Biochemist: Which surface does this nanobody cover on its target, a DUF2155 domain-containing protein from Rhodobacterales?

The target is: MIKFLSALVLTTVFALPSFAQQKASSGTGAELRVLDKVSGQSSNYDLMSGSSMQLGQLTISLRSCRFPEGAPANDAFAYIDVTETQTAQPIFGGWMIASSPALNAMEHSRYDVWVLRCKTS

The starting nanobody is: EVQLVESGGGVVQPGRSLRLSCAASGFYFELFSMSWVRQAPGKGLEWIGDISFDGITNYNPSLKSLVTISRDDSTNTLYLQMNSLRAEDTAIYYCAKSGGTKYGGFDLWGKGTLVTVSS

Structural biologist: It covers strands bearing aromatic and charged side chains, plus neighboring loops. All structures and outcomes here come from computation, not from measurement. Numbering is sequential along each chain, rather than by an antibody scheme.

Biochemist: With the starting design as parent, what does E30I do?

Structural biologist: E30, in CDR1, rests against target A24 and forms a salt bridge with R66. The mutant scores below the parent. It has no reliable pose, but isoleucine cannot pair with arginine's charge, which may be the cost.

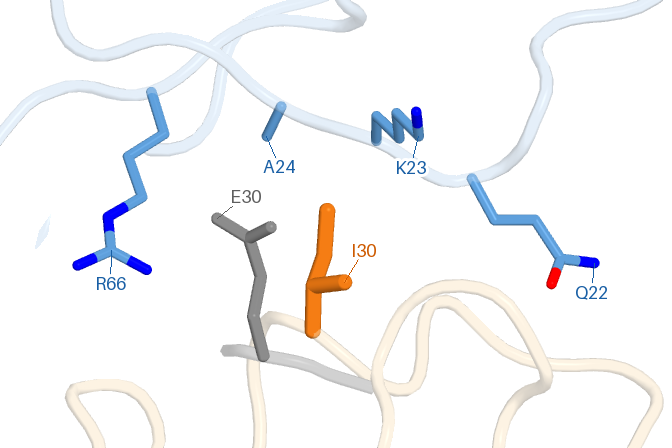
E30I near target Q22, K23, A24 and R66, with the old side chain gray, the new one orange and target residues blue. Here and below, any dashes link polar atoms that lie close in one sampled model; a bond that most other predictions lack is treated as absent in the text.

Biochemist: And L31V, next door?

Structural biologist: L31 lies against target R66, F77 and W95, and its backbone hydrogen bonds to W95. The mutation is computed to be unfavorable. The binder's placement becomes uncertain; valine may be too short for this patch.

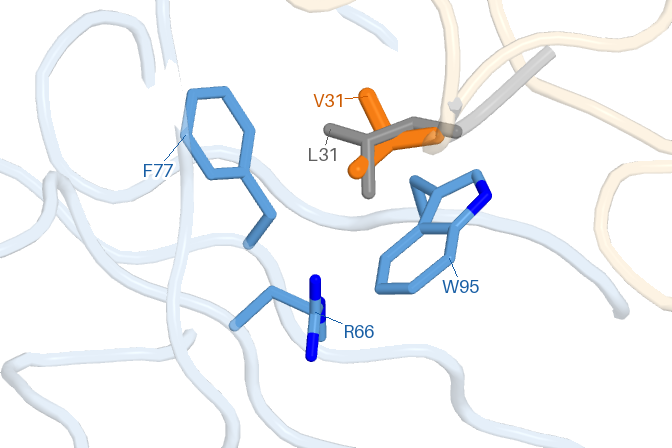
L31V with target R66, F77 and W95.

Biochemist: What about G26L?

Structural biologist: G26, in CDR1, only grazes target Q22. The mutant scores about level with the parent, which stays. Leucine merely brushes target A20 and Q22. Elsewhere, binder G99 gains a hydrogen bond to target N104, while binder F27 and N76 lose contacts, perhaps an even trade.

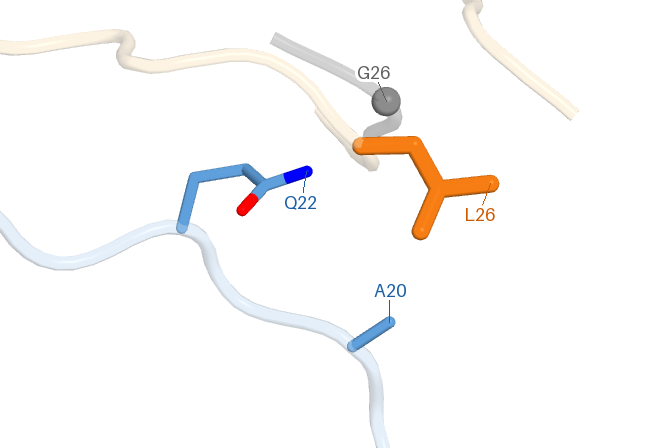
G26L with target A20 and Q22.

Biochemist: How do Y28R and D54R fare together?

Structural biologist: Y28, in CDR1, nestles among target Q22, K23, A24, P68 and F77, while D54, in CDR2, just reaches target R63. This mutant is expected to be a far weaker binder. No dependable pose emerges. Both mutations put positive charge near basic target residues, so repulsion is plausible, but neither can be singled out.

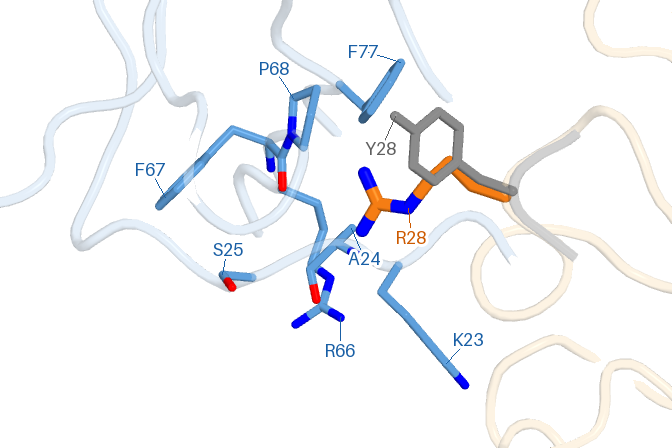
Y28R, laid onto the parent's pose, with target K23, A24, R66, P68 and F77.

Biochemist: And Y28A alone?

Structural biologist: That removes the ring from the same niche by target P68 and F77. The modelled interaction gets much weaker. With no trustworthy pose, I can only infer that the tyrosine's broad surface anchors CDR1 in a way a methyl group cannot.

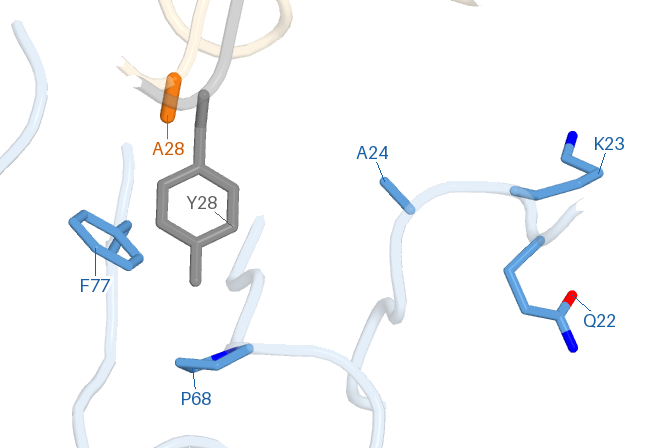
Y28A with target Q22, K23, A24, P68 and F77.

Biochemist: What happens with G26H?

Structural biologist: It replaces the glycine that skims target Q22. The modelled interaction is essentially unchanged, and the parent stays. Histidine also just skims Q22, suggesting that this position sits at the rim, where extra bulk adds little.

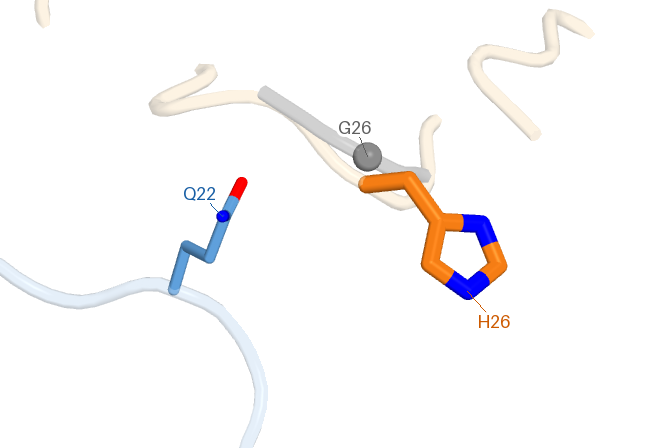
G26H with target Q22.

Biochemist: What about F27N?

Structural biologist: F27, in CDR1, hydrogen bonds to target Q22 through its backbone. The mutant scores far above the parent and takes its place. Asparagine lies against Q22 and bonds to its backbone, while binder Y28 gains hydrogen bonds to Q22 too. This polar network probably outweighs the losses, which include binder E30's salt bridge to target R66.

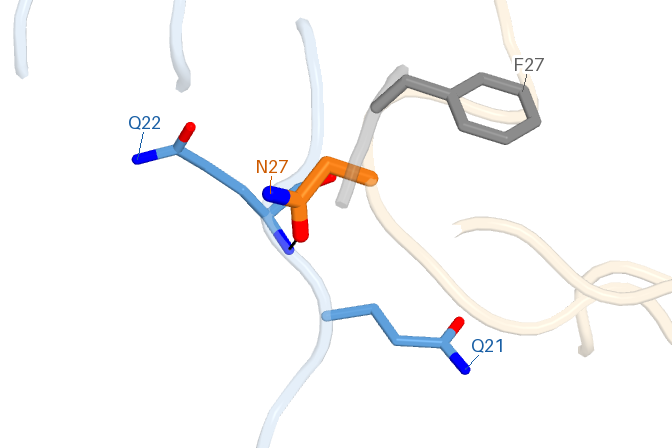
F27N with target Q21 and Q22.

Biochemist: On that parent, what do F53M and G100H do?

Structural biologist: F53, in CDR2, covers target R63, S64, R66, Y79 and W95. G100, in CDR3, pairs backbone to backbone with target W95. The combination is computed to be highly unfavorable. The binder cannot be placed with confidence, so the lost phenyl ring, the added histidine or both could be responsible.

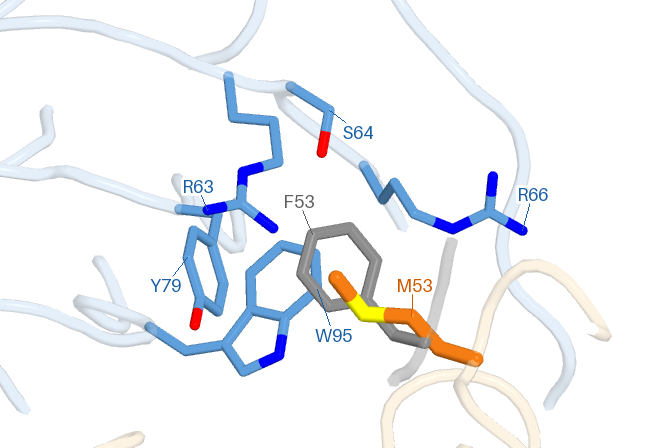
F53M with target R63, S64, R66, Y79 and W95.

Biochemist: And T101E?

Structural biologist: T101, in CDR3, touches target F92 and N104. The mutant is expected to be a weaker binder. Glutamate lands near target D81, and binder G100 loses its backbone bond to target W95. Repulsion between the acids probably disturbs the loop.

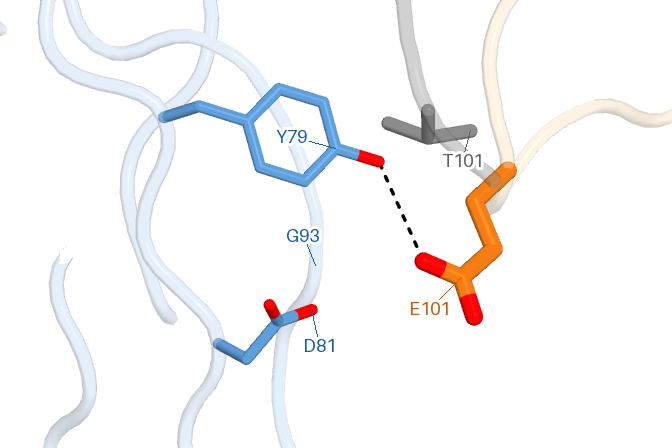
T101E, with the parent laid onto the new pose, near target Y79, D81 and G93.

Biochemist: How about G100L?

Structural biologist: The glycine offers target W95 only its backbone hydrogen bond. With leucine the modelled interaction gets stronger, and this becomes the parent. The bond survives, and the side chain settles against target W95, I97, L103 and N104, although binder T101 loses its N104 contact. Covering this largely hydrophobic patch likely explains the gain.

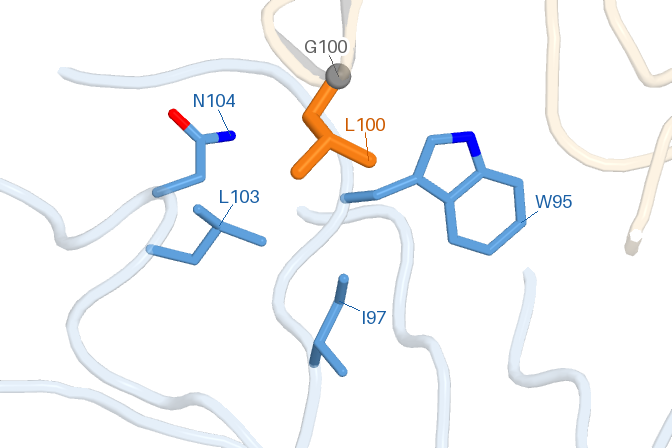
G100L with target W95, I97, L103 and N104.

Biochemist: What comes of N27F with T101S?

Structural biologist: N27 contacts target Q22 and bonds to its backbone, while T101 now bonds to the backbone of target G93. The pair is computed to be favorable, and both mutations carry forward. F27 makes its backbone bond to Q22, and S101 lightly touches target G93, G94 and N104. Binder E30 regains its salt bridge with target R66, while binder Y28 loses its Q22 hydrogen bonds and P68 contact. This exchange doesn't clearly explain the gain, and neither mutation can take sole credit.

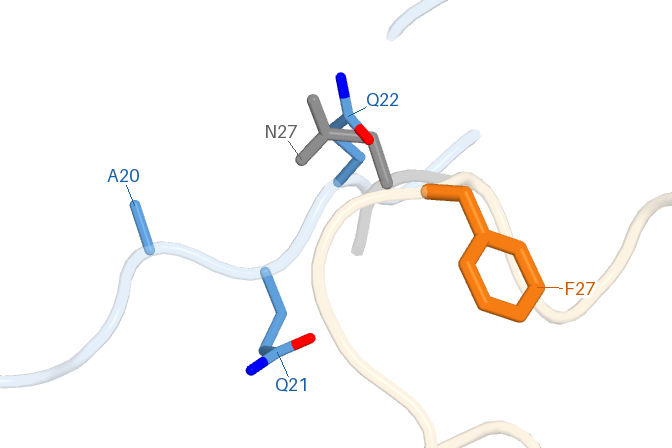
N27F with target A20, Q21 and Q22.

Biochemist: What does L31N do from there?

Structural biologist: L31 still sits against target R66, F77 and W95. The mutant scores far below the parent. Its pose is unresolved, but a polar amide is presumably a poor substitute for leucine against aromatic rings.

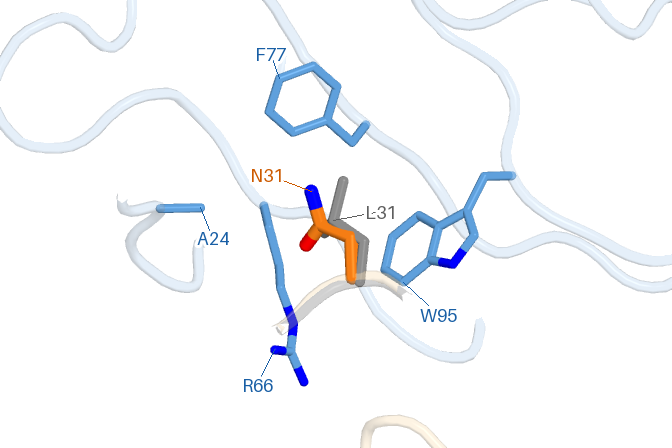
L31N, laid onto the parent's pose, with target A24, R66, F77 and W95.

Biochemist: And L31M?

Structural biologist: This swaps the leucine on that same patch for an unbranched hydrophobic chain. The modelled interaction gets weaker. Methionine keeps target F77 and W95 but misses R66, and binder E30 loses its backbone bond to R66. Shape seems to matter along with hydrophobicity.

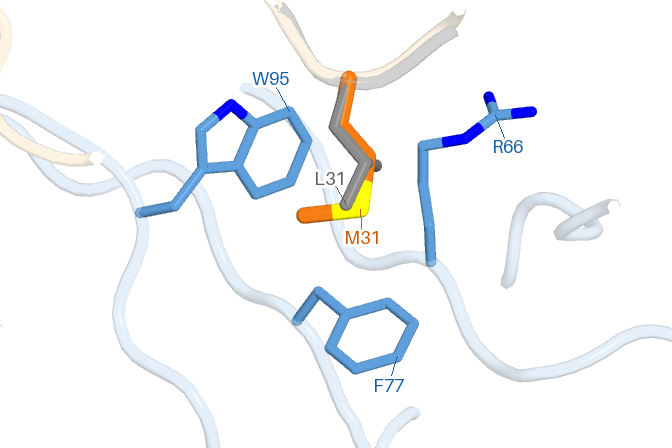
L31M with target R66, F77 and W95.

Biochemist: What about D54E?

Structural biologist: In this parent, D54 forms a salt bridge with target R63. The mutation is computed to be roughly neutral, so aspartate stays. Glutamate makes the same bridge, probably because the flexible arginine accommodates either length.

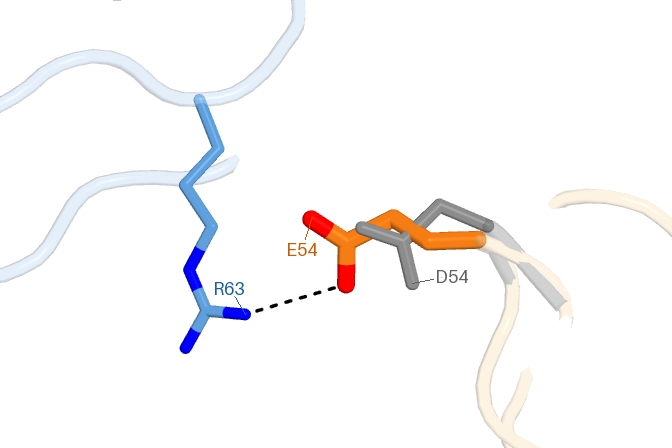
D54E with target R63.

Biochemist: How does F27I with F53H turn out?

Structural biologist: F27 has its backbone bond to target Q22, and F53 spans target R63, S64, Y79 and W95. A much weaker binder is expected. Isoleucine hardly reaches Q22, histidine retains only Y79 and W95, and binder E30 and L31 lose contacts with target R66. Looser packing across both loops may be the cause, though the mutations' shares are unknown.

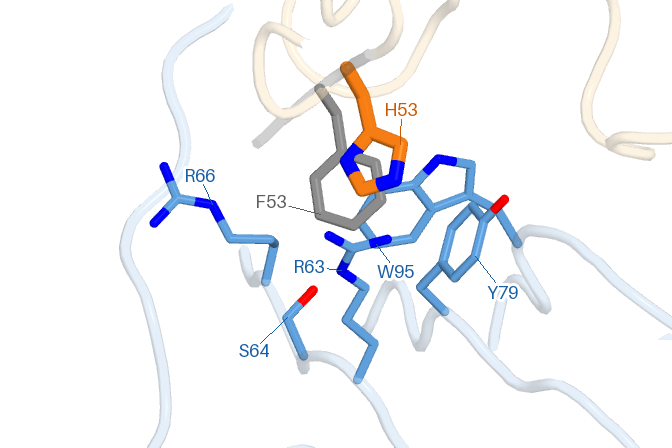
F53H with target R63, S64, R66, Y79 and W95.

Biochemist: And L31V with S52W?

Structural biologist: L31 meets target R66, F77 and W95, whereas S52, in CDR2, has no consistent target contact. The mutant scores below the parent. Tryptophan reaches target R63 and Y79, but valine loses R66, and binder E30's salt bridge goes too. The added packing apparently doesn't compensate.

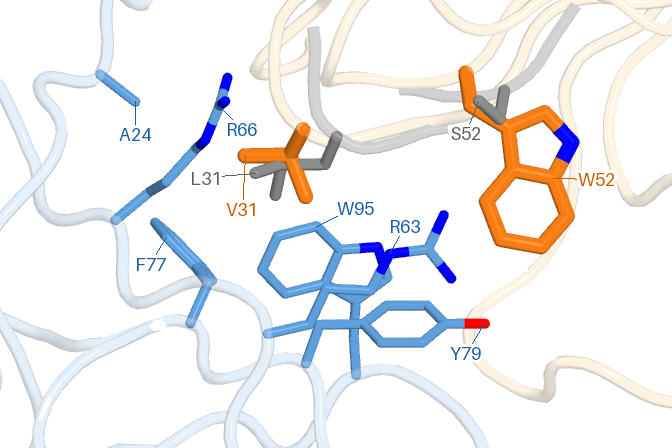
L31V and S52W with target R63, R66, F77, Y79 and W95.

Biochemist: What does F53P do?

Structural biologist: It replaces the ring lying across target R63, S64, Y79 and W95. The mutation is computed to be unfavorable. Proline makes no lasting contact, and binder E30 loses its backbone bond to target R66. Lost aromatic packing is the likely reason, and proline may also constrain the loop.

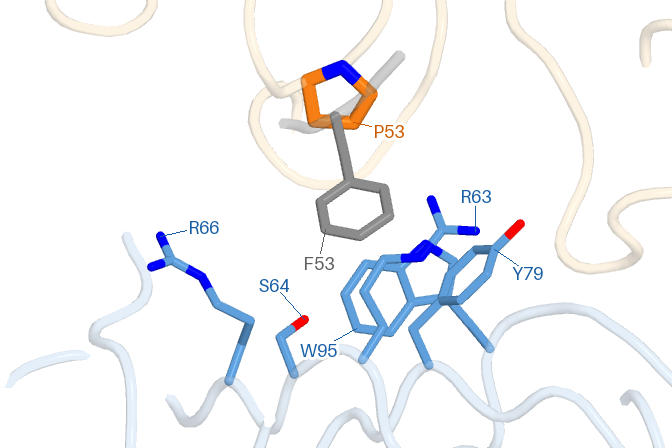
F53P with target R63, S64, R66, Y79 and W95.

Biochemist: And L31V alone on this parent?

Structural biologist: Leucine again starts against target R66, F77 and W95. The modelled interaction gets weaker. Valine holds only W95, and binder E30 gains contact with target K23 but loses its R66 salt bridge. Shorter reach is the probable cause, and valine is unfavorable even without S52W.

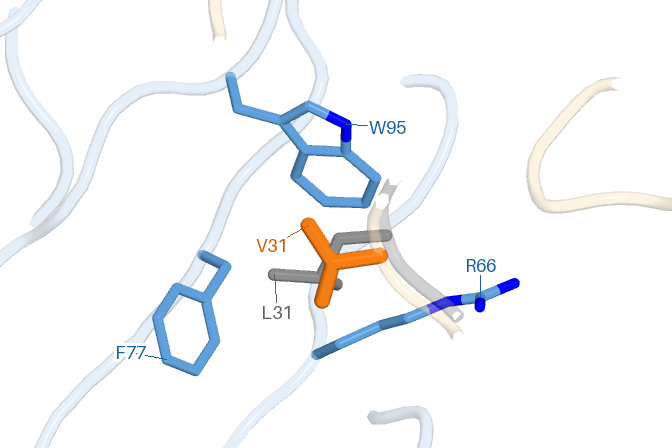
L31V with target R66, F77 and W95.

Biochemist: What about L100Q?

Structural biologist: L100 covers target W95, I97, L103 and N104, and pairs with W95's backbone. The mutant is expected to be a weaker binder. Glutamine keeps that pairing and adds a side-chain hydrogen bond to W95's backbone, but loses L103. The extra bond seems not to repay burying a polar group on a hydrophobic patch.

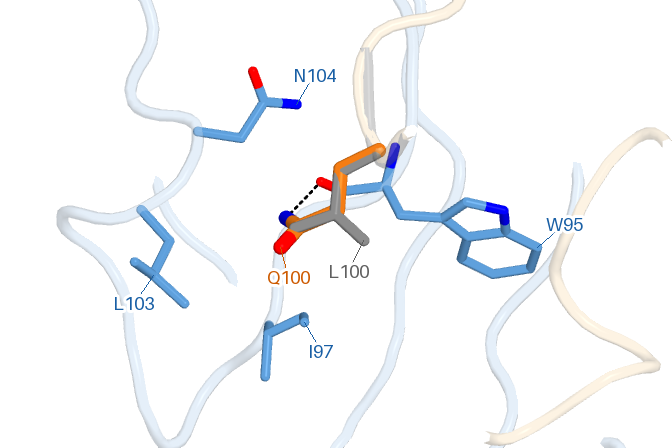
L100Q with target W95, I97, L103 and N104.

Biochemist: Which design ranks best overall?

Structural biologist: The one carrying G100L and T101S, with position 27 back to phenylalanine. It scores far above the start, and its interface is confidently predicted.

Its sequence is: EVQLVESGGGVVQPGRSLRLSCAASGFYFELFSMSWVRQAPGKGLEWIGDISFDGITNYNPSLKSLVTISRDDSTNTLYLQMNSLRAEDTAIYYCAKSGLSKYGGFDLWGKGTLVTVSS

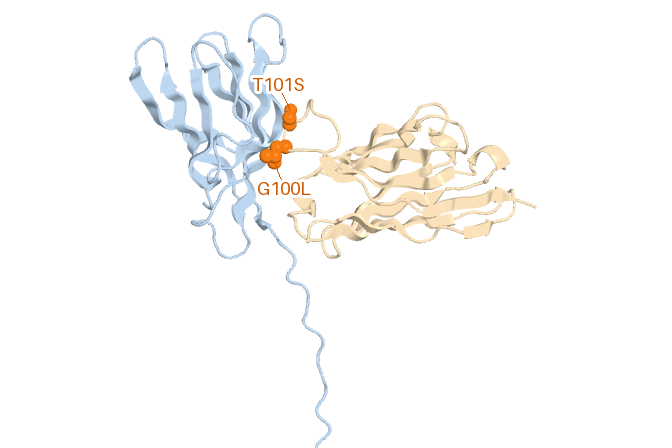
The whole final complex, with the target pale blue, the binder pale orange and the side chains from G100L and T101S as orange spheres.

Biochemist: So what does this target want from a binder?

Structural biologist: The predictions favor well-fitted hydrophobic side chains around its aromatics: tyrosine at binder position 28 against target A24 and F77, leucine at 31 against F77 and W95, phenylalanine at 53 over Y79 and W95, and leucine at 100 against W95, I97 and L103. CDR3 also pairs with the backbone of target G93 and W95. Around that core, binder E30, an acid at 54 and K102 complement target R66, R63 and D81, respectively.

Binder position 26 looks tolerant. Asparagine at 27 is favored in the starting background, although the best design combines F27 with S101. The predictions argue against removing the rings at 28 or 53, changing leucine's shape at 31, making 31 or 100 polar, and placing an acid at 101 beside target D81.